Target, a HEPN domain-containing protein from Eubacteriales: MAKTRADRKNYKCAFQKHAHTYDNWKNGSDISRRLLLCYCVECGLKCKIMQDNNIYRTSQADTDLEKVLGTHDFRLLLKAVKHAKVYQFKEFKTEYNEVVTAENFHQVCRYCIEQKKGETDSLNEFEKILKAIAEWLKEEI

Starting nanobody, numbered sequentially along the chain: QVQLVESGGGLVQAEGSLRLSCLVSGDTRYAVGLGWYRQAPGKQREFVARINFAGGTKYADSVRGRFTISKDNSKKTLYLQMGSLQPEDTAVYYCRLASYGDYWGQGTQVTVSS

Folding the sequences together gives this model.
């Protein structure tokens, strides 16, 4: 199985660069901004997971930790870090009537999928949660 | 929208005490921490103390042992108990909420005379 190696330093660097770009967002689409934030938070959480487990290289991860480091699911990542605040990722439906969760929100951003008509501000609420997590991570990693 | 309103500042003699309050209103569901910063004339704003959502506290070295940060969730109020005040503590004190945005109060003046 081919894997792209990312060690703790790589996750930290990616988090910092993505957070900086997000914080200085001037022009561009909401979808691109949200997608960048998804990667920012994912990288930051993975950095913190490695920090919390006293490892520096992904090769040091046991089987369970390796699975967590391979996910995009924010709920699983938040469960794996120490001292995370509990967030309610309210599920909502896409324009295609498919359910969006913390696991697949990044895909909605990646493919410019809109929320179902009648869903109020669900994309922005998800973004607010992710931004709060990023702000917390700035002090943790 | 989040609003922060500081109060409790004033003029106090050296070695005196003050308690600052910060009333927090609006949507705090995404808050990750509350804190106090201060800015003396001609200086950059500097960190004083913060309390995170889990109750963990951190203090600037210059105030450790003299200042105590606390919060009352039922009153939606952040406090800074300042003891053993010195002229160097003279500044405008700002309440800050860290969240999906960065929110600041208008500040309250603390003046410590010798």

All structures and binding effects described here were predicted by computation, and none was measured in the laboratory.

## Mutant 1

The mutant carrying R29E, L34M, F53W and S99A ranked lower than the starting design. Originally, the backbone of Arg29 in CDR1 hydrogen-bonded to target Lys85, and Phe53 in CDR2 packed against target Ala84 and Lys85. Binder Ser99 only grazed the target, and Leu34 made no steady contact. The mutant had no reliable pose, leaving the responsible change unclear.

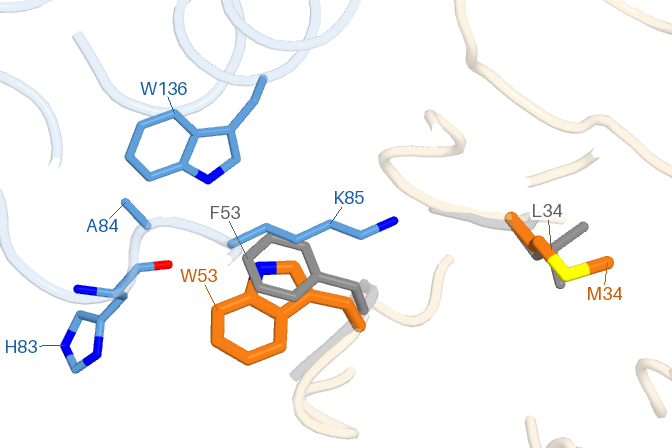
F53W and L34M are laid onto the earlier pose near target His83, Ala84, Lys85 and Trp136, with old side chains gray, new ones orange and target residues blue. In every panel, a dashed line is a polar contact in that particular model; some don't hold up in repeat predictions, and the text doesn't count them.

## Mutant 2

Together, A54D and G56R were predicted to boost binding. Neither CDR2 position had held a steady contact before. Arg56 now packed against target His83 and formed a salt bridge with target Glu140, while Asp54 only brushed His83. The long, positive arginine was the likelier contributor, though it was not tested alone. This mutant became the current lead.

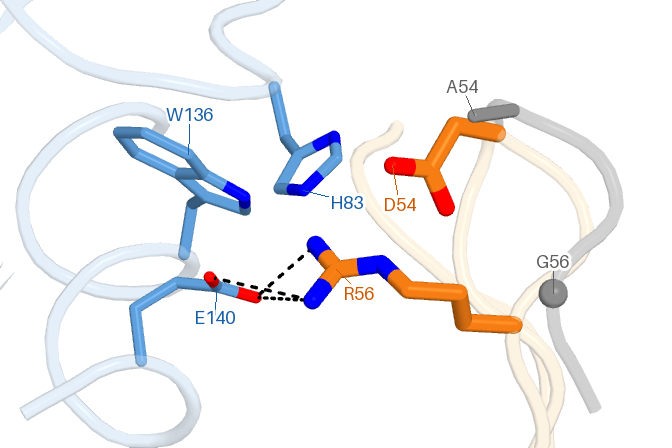
G56R and A54D are shown with target His83, Trp136 and Glu140.

## Mutant 3

With G33Y and Y100E, the design outperformed the current lead in silico and replaced it. In CDR1, Tyr33 packed on target Glu139, where glycine had offered no steady contact. In CDR3, Tyr100 had lain against target Lys128 and Lys131; Glu100 kept only the Lys128 contact. A negative charge may suit these lysines, although no salt bridge appeared.

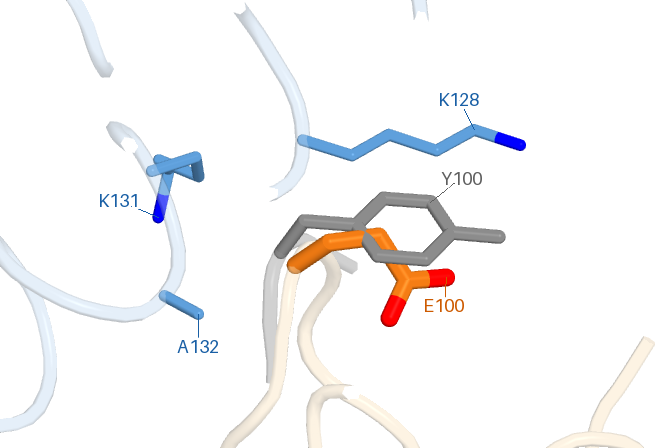
Y100E is shown beside target Lys128, Lys131 and Ala132.

## Mutant 4

Combining F53Y, D54A, R56S and E100Y ranked far lower than the current lead, and no dependable pose emerged. The changes removed the arginine that paired with target Glu140 and the acid beside target Lys128, and added a hydroxyl to the ring resting on target Lys85. Lost charge complementarity was a plausible cause.

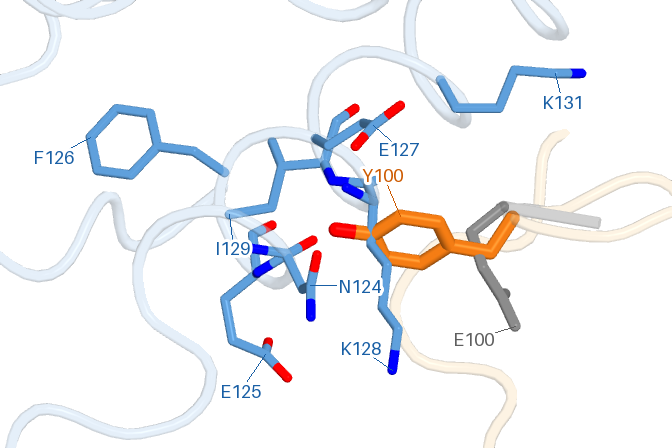
E100Y is overlaid on the earlier pose near target Lys128, Ile129 and Lys131.

## Mutant 5

Y33S alone was predicted to boost binding. Tyrosine had packed against target Glu139, whereas serine hydrogen-bonded to it, and binder Phe53 regained its packing on target Ala84. A short hydroxyl side chain apparently suited this carboxylate better than a bulky ring. Ser33 was carried into the current lead.

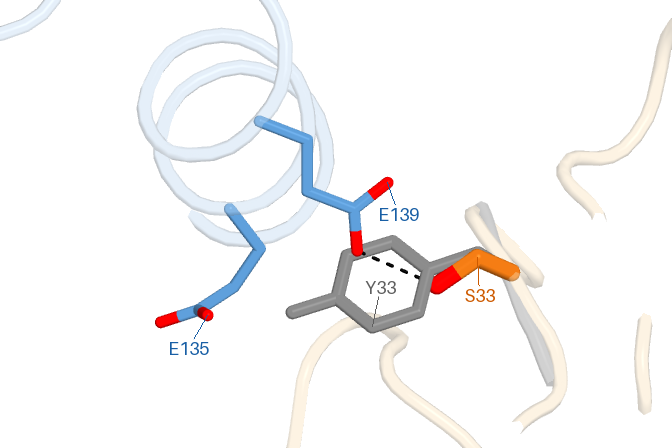
Y33S is shown with target Glu135 and Glu139.

## Mutant 6

A98Y underperformed the current lead in silico by a wide margin. Like the alanine it replaced in CDR3, the tyrosine made only glancing contact with target Glu139, and binder Ser33 lost its hydrogen bond to that residue. The added bulk seemed to disturb a useful interaction while supplying nothing in return.

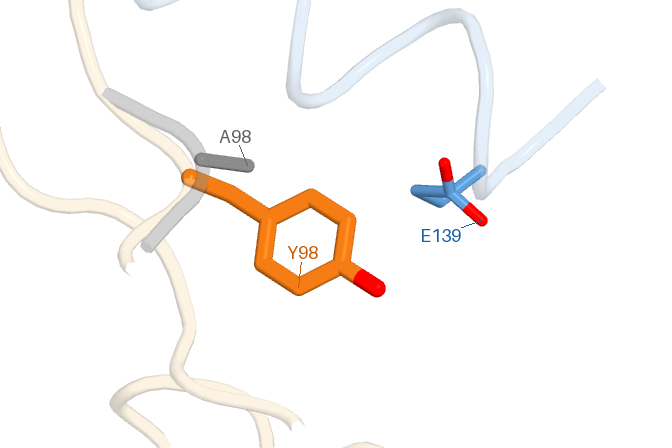
A98Y is shown next to target Glu139.

## Mutant 7

On its own, A31L was predicted to diminish binding sharply. Ala31 in CDR1 had hydrogen-bonded to target Lys85 through its backbone, an interaction that leucine could also make in principle. The mutant could not be placed with confidence, and the contacts did not explain why.

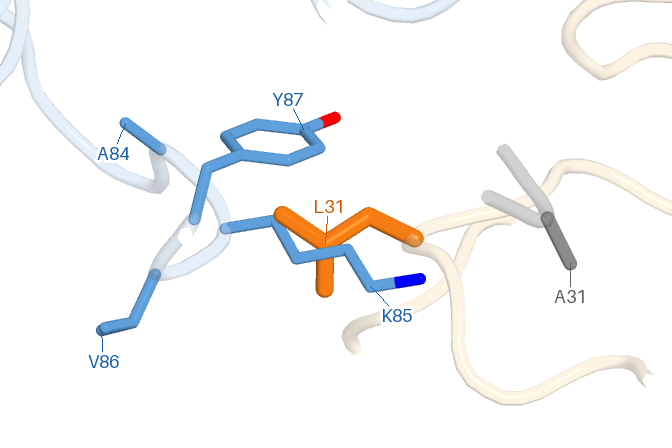
A31L is laid onto the earlier pose beside target Ala84, Lys85, Val86 and Tyr87.

## Mutant 8

The pair V32I and R56K ranked far lower and gave no reliable pose. Val32 in CDR1 had nestled against Ala132, Glu135 and Trp136 on a target helix, where an extra carbon might not fit. Lysine kept the charge of binder Arg56 but lacked the flat guanidinium group, which may have suited target His83 and Glu140. Either change could have been responsible.

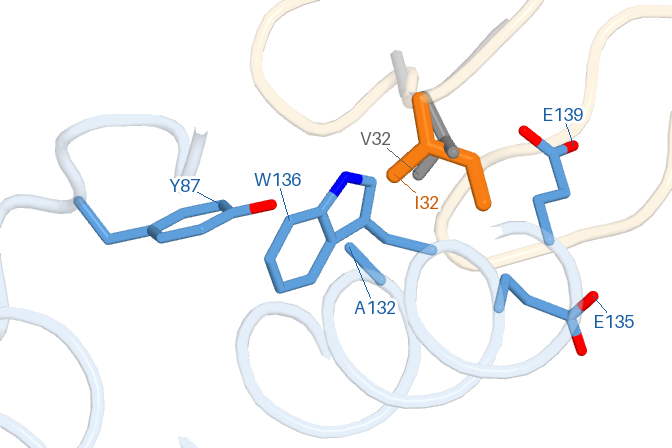
V32I is overlaid on the earlier pose among target Ala132, Glu135 and Trp136.

## Mutant 9

A mutant with A31L, T57I, E100D and D102S outperformed the current lead in silico, and all four changes were kept. Asp100 still packed on target Lys128 and added a backbone hydrogen bond to target Lys131. Leu31 preserved the backbone bond to target Lys85, while Ile57, like the threonine before it, had no steady contact.

Ser102 in CDR3 merely grazed target Glu135, but binder Arg96 gained salt bridges to target Glu135 and Glu139. Removing Asp102 may have freed that arginine or eased repulsion from the acidic helix, though no change was isolated here. Binder Arg29 also came close to the like-charged target Lys128. Leu31, so costly alone, was tolerated in this company.

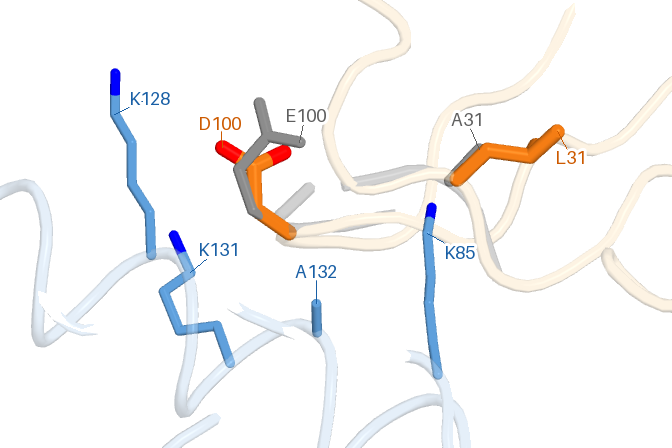
E100D and A31L are shown with target Lys85, Lys128 and Lys131.

## Mutant 10

R50N with R56H was predicted to diminish binding greatly, and the pose shifted. These CDR2 arginines had formed salt bridges with target Glu139 and Glu140, respectively. Asn50 scarcely reached Glu139, and His56 held no steady contact. Shorter, largely uncharged side chains appeared unable to anchor this acidic patch.

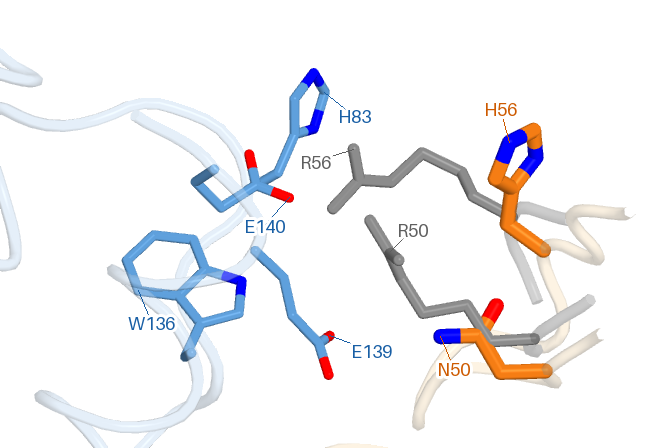
R56H and R50N are shown with target His83, Trp136, Glu139 and Glu140.

## Mutant 11

Introducing N52S and A98Y left the design ranked far lower than the current lead. Ser52 in CDR2 lost the light contacts that asparagine had made with target Trp136, Glu139 and Glu140. Tyr98 packed on target Glu139 this time, but target Glu135 lost its salt bridge with binder Arg96 and its packing with binder Val32. As in mutant 6, the ring seemed to disrupt its neighbors. Relief of the like-charge contact between binder Arg29 and target Lys128 did not compensate.

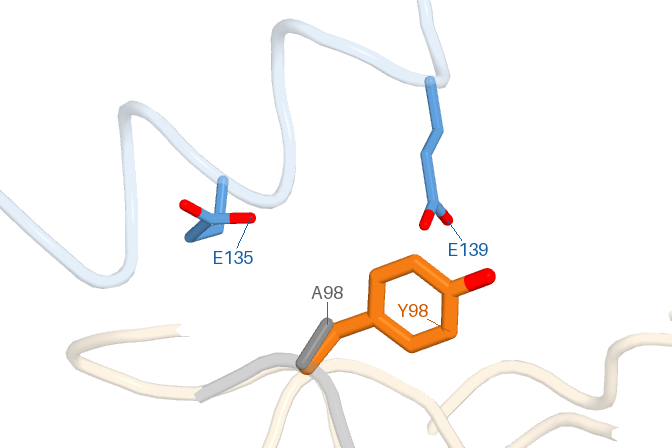
A98Y is shown with target Glu135 and Glu139.

## Mutant 12

The reversions L31A and D100Y underperformed the current lead in silico. The backbone hydrogen bonds to target Lys85 and Lys131 survived, and Tyr100 even added packing on Lys131. The contacts therefore did not account for the decline. Losing a negative charge near the target lysines was one possibility, but it could not be separated from the loss of leucine.

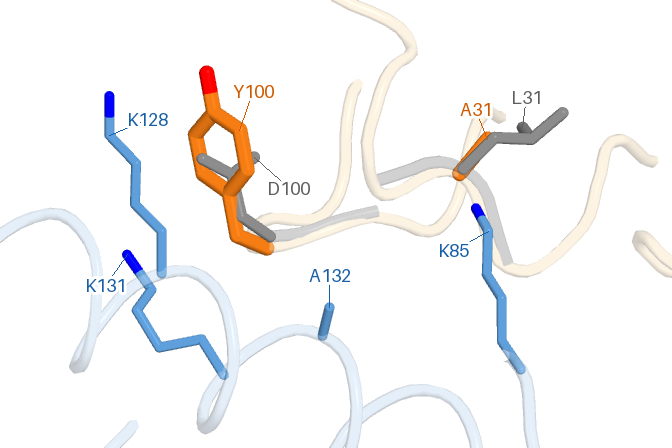
D100Y and L31A are shown with target Lys85, Lys128 and Lys131.

## Mutant 13

R29S, S33G, R50I and D54E together ranked far lower, with no trustworthy pose. In the current lead, binder Arg29 formed a salt bridge with target Glu125, while binder Ser33 and Arg50 engaged target Glu139. Their replacements could not reproduce these polar interactions, which probably mattered more than lengthening the acid that skimmed target His83.

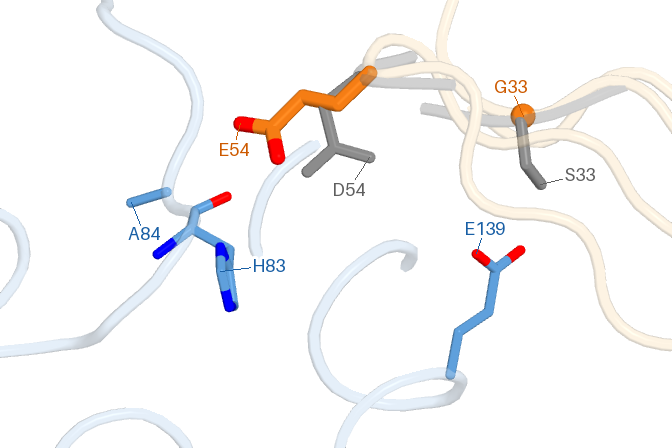
D54E and S33G are laid onto the earlier pose near target His83, Ala84 and Glu139.

## Mutant 14

A large drop in binding was predicted for R50K plus F53I. Lys50 retained the salt bridge to target Glu139 but not arginine's packing. Ile53 lost the contact that phenylalanine had made with target Lys85, and binder Leu31 lost its backbone bond to the same lysine. Preserving the charge was not enough for this pair, perhaps because the aromatic ring helped hold the target loop in place.

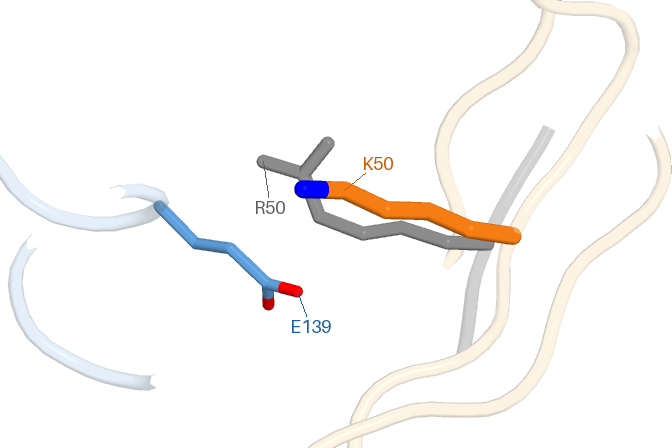
R50K is shown with target Glu139.

## Mutant 15

The S33R and R50L mutant strongly underperformed in silico and could not be positioned reliably. Both original binder residues had engaged target Glu139, serine by a hydrogen bond and arginine by a salt bridge and packing. Leucine could not pair with the carboxylate, and an arginine at position 33 apparently could not stand in for Arg50.

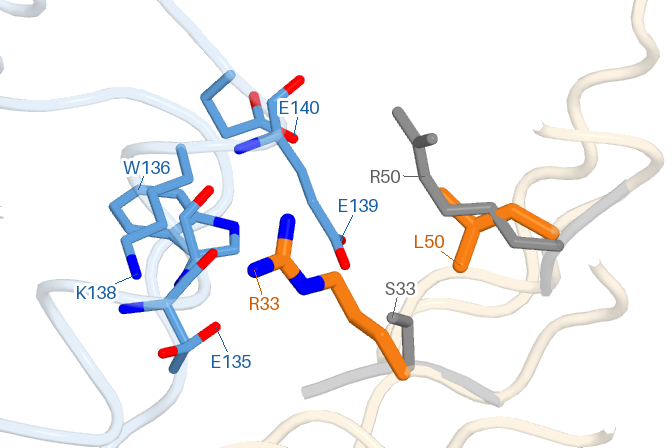
S33R and R50L are overlaid on the earlier pose near target Glu135, Trp136, Glu139 and Glu140.

## Mutant 16

V32P and S99Y were jointly predicted to diminish binding severely, and the pose was uncertain. Binder Val32 had packed on target Ala132, Glu135 and Trp136, while binder Ser99 lightly touched the same helix. Proline may have distorted CDR1, or tyrosine may have crowded a close approach.

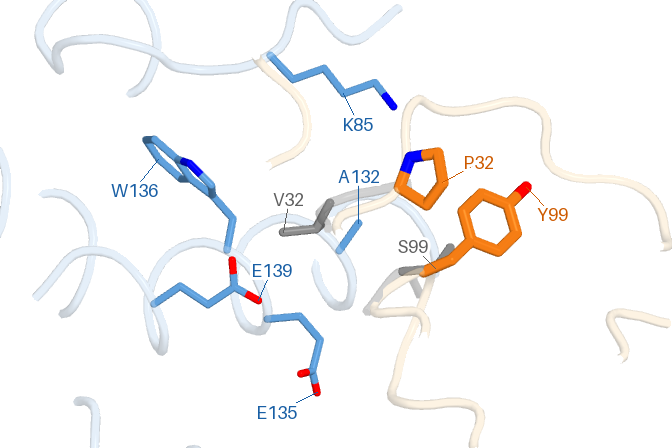
V32P and S99Y are laid onto the earlier pose near target Ala132, Glu135 and Trp136.

## Mutant 17

With R29G and S33F, the mutant ranked far lower than the current lead. Gly29 lost the backbone bond to target Lys85 and the salt bridge to target Glu125. Phe33 packed on target Glu139 in place of serine's hydrogen bond, and binder Val32 lost contact with target Glu135. Binder Tyr30 gained packing on target Tyr87 and Glu125, which seemed a poor trade for the polar interactions.

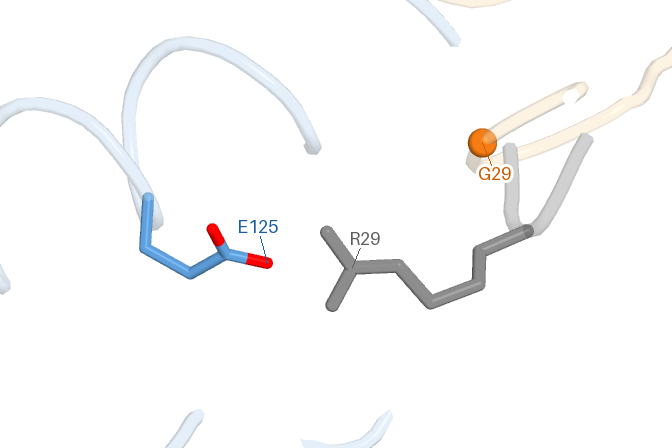
R29G is shown beside target Glu125.

## Final design

Mutant 9 was the best overall, ranking far higher than the start with a confidently predicted interface. It carried A31L, G33S, A54D, G56R, T57I, Y100D and D102S.

Final sequence: QVQLVESGGGLVQAEGSLRLSCLVSGDTRYLVSLGWYRQAPGKQREFVARINFDGRIKYADSVRGRFTISKDNSKKTLYLQMGSLQPEDTAVYYCRLASDGSYWGQGTQVTVSS

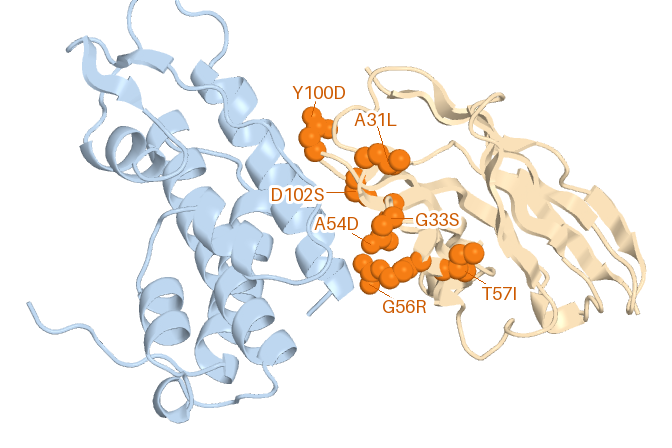
The whole final complex is shown with the target pale blue, the binder pale orange and the side chains that differ from the start as orange spheres.

## What the predictions favored

The predictions favored positive and hydrogen-bonding side chains against the target's acidic helix face. Binder Arg50 and Ser33 met Glu139, Arg56 met Glu140 and His83, and Arg96 bridged Glu135 and Glu139. Serine was preferred to tyrosine at binder position 33 in a direct comparison.

Alongside them, the compact binder Val32 fitted against target Ala132, Glu135 and Trp136. The target's Lys85 was held by the aromatic binder Phe53 and the backbone at binder positions 29 and 31. Binder Arg29 and Tyr30 engaged target Glu125, with Tyr30 also packing on Lys128 and Ile129. Designs with an acid at binder position 100, beside target Lys128 and Lys131, fared better than their tyrosine counterparts, though always with other changes.

The predictions argued against bulky rings at binder positions 33 and 98, and against adding Leu31 without its accompanying changes. Every mutant that replaced Arg29, Val32, Arg50, Phe53 or Arg56 also ranked lower, even with conservative substitutions, but those changes came in groups and their individual costs remained unresolved.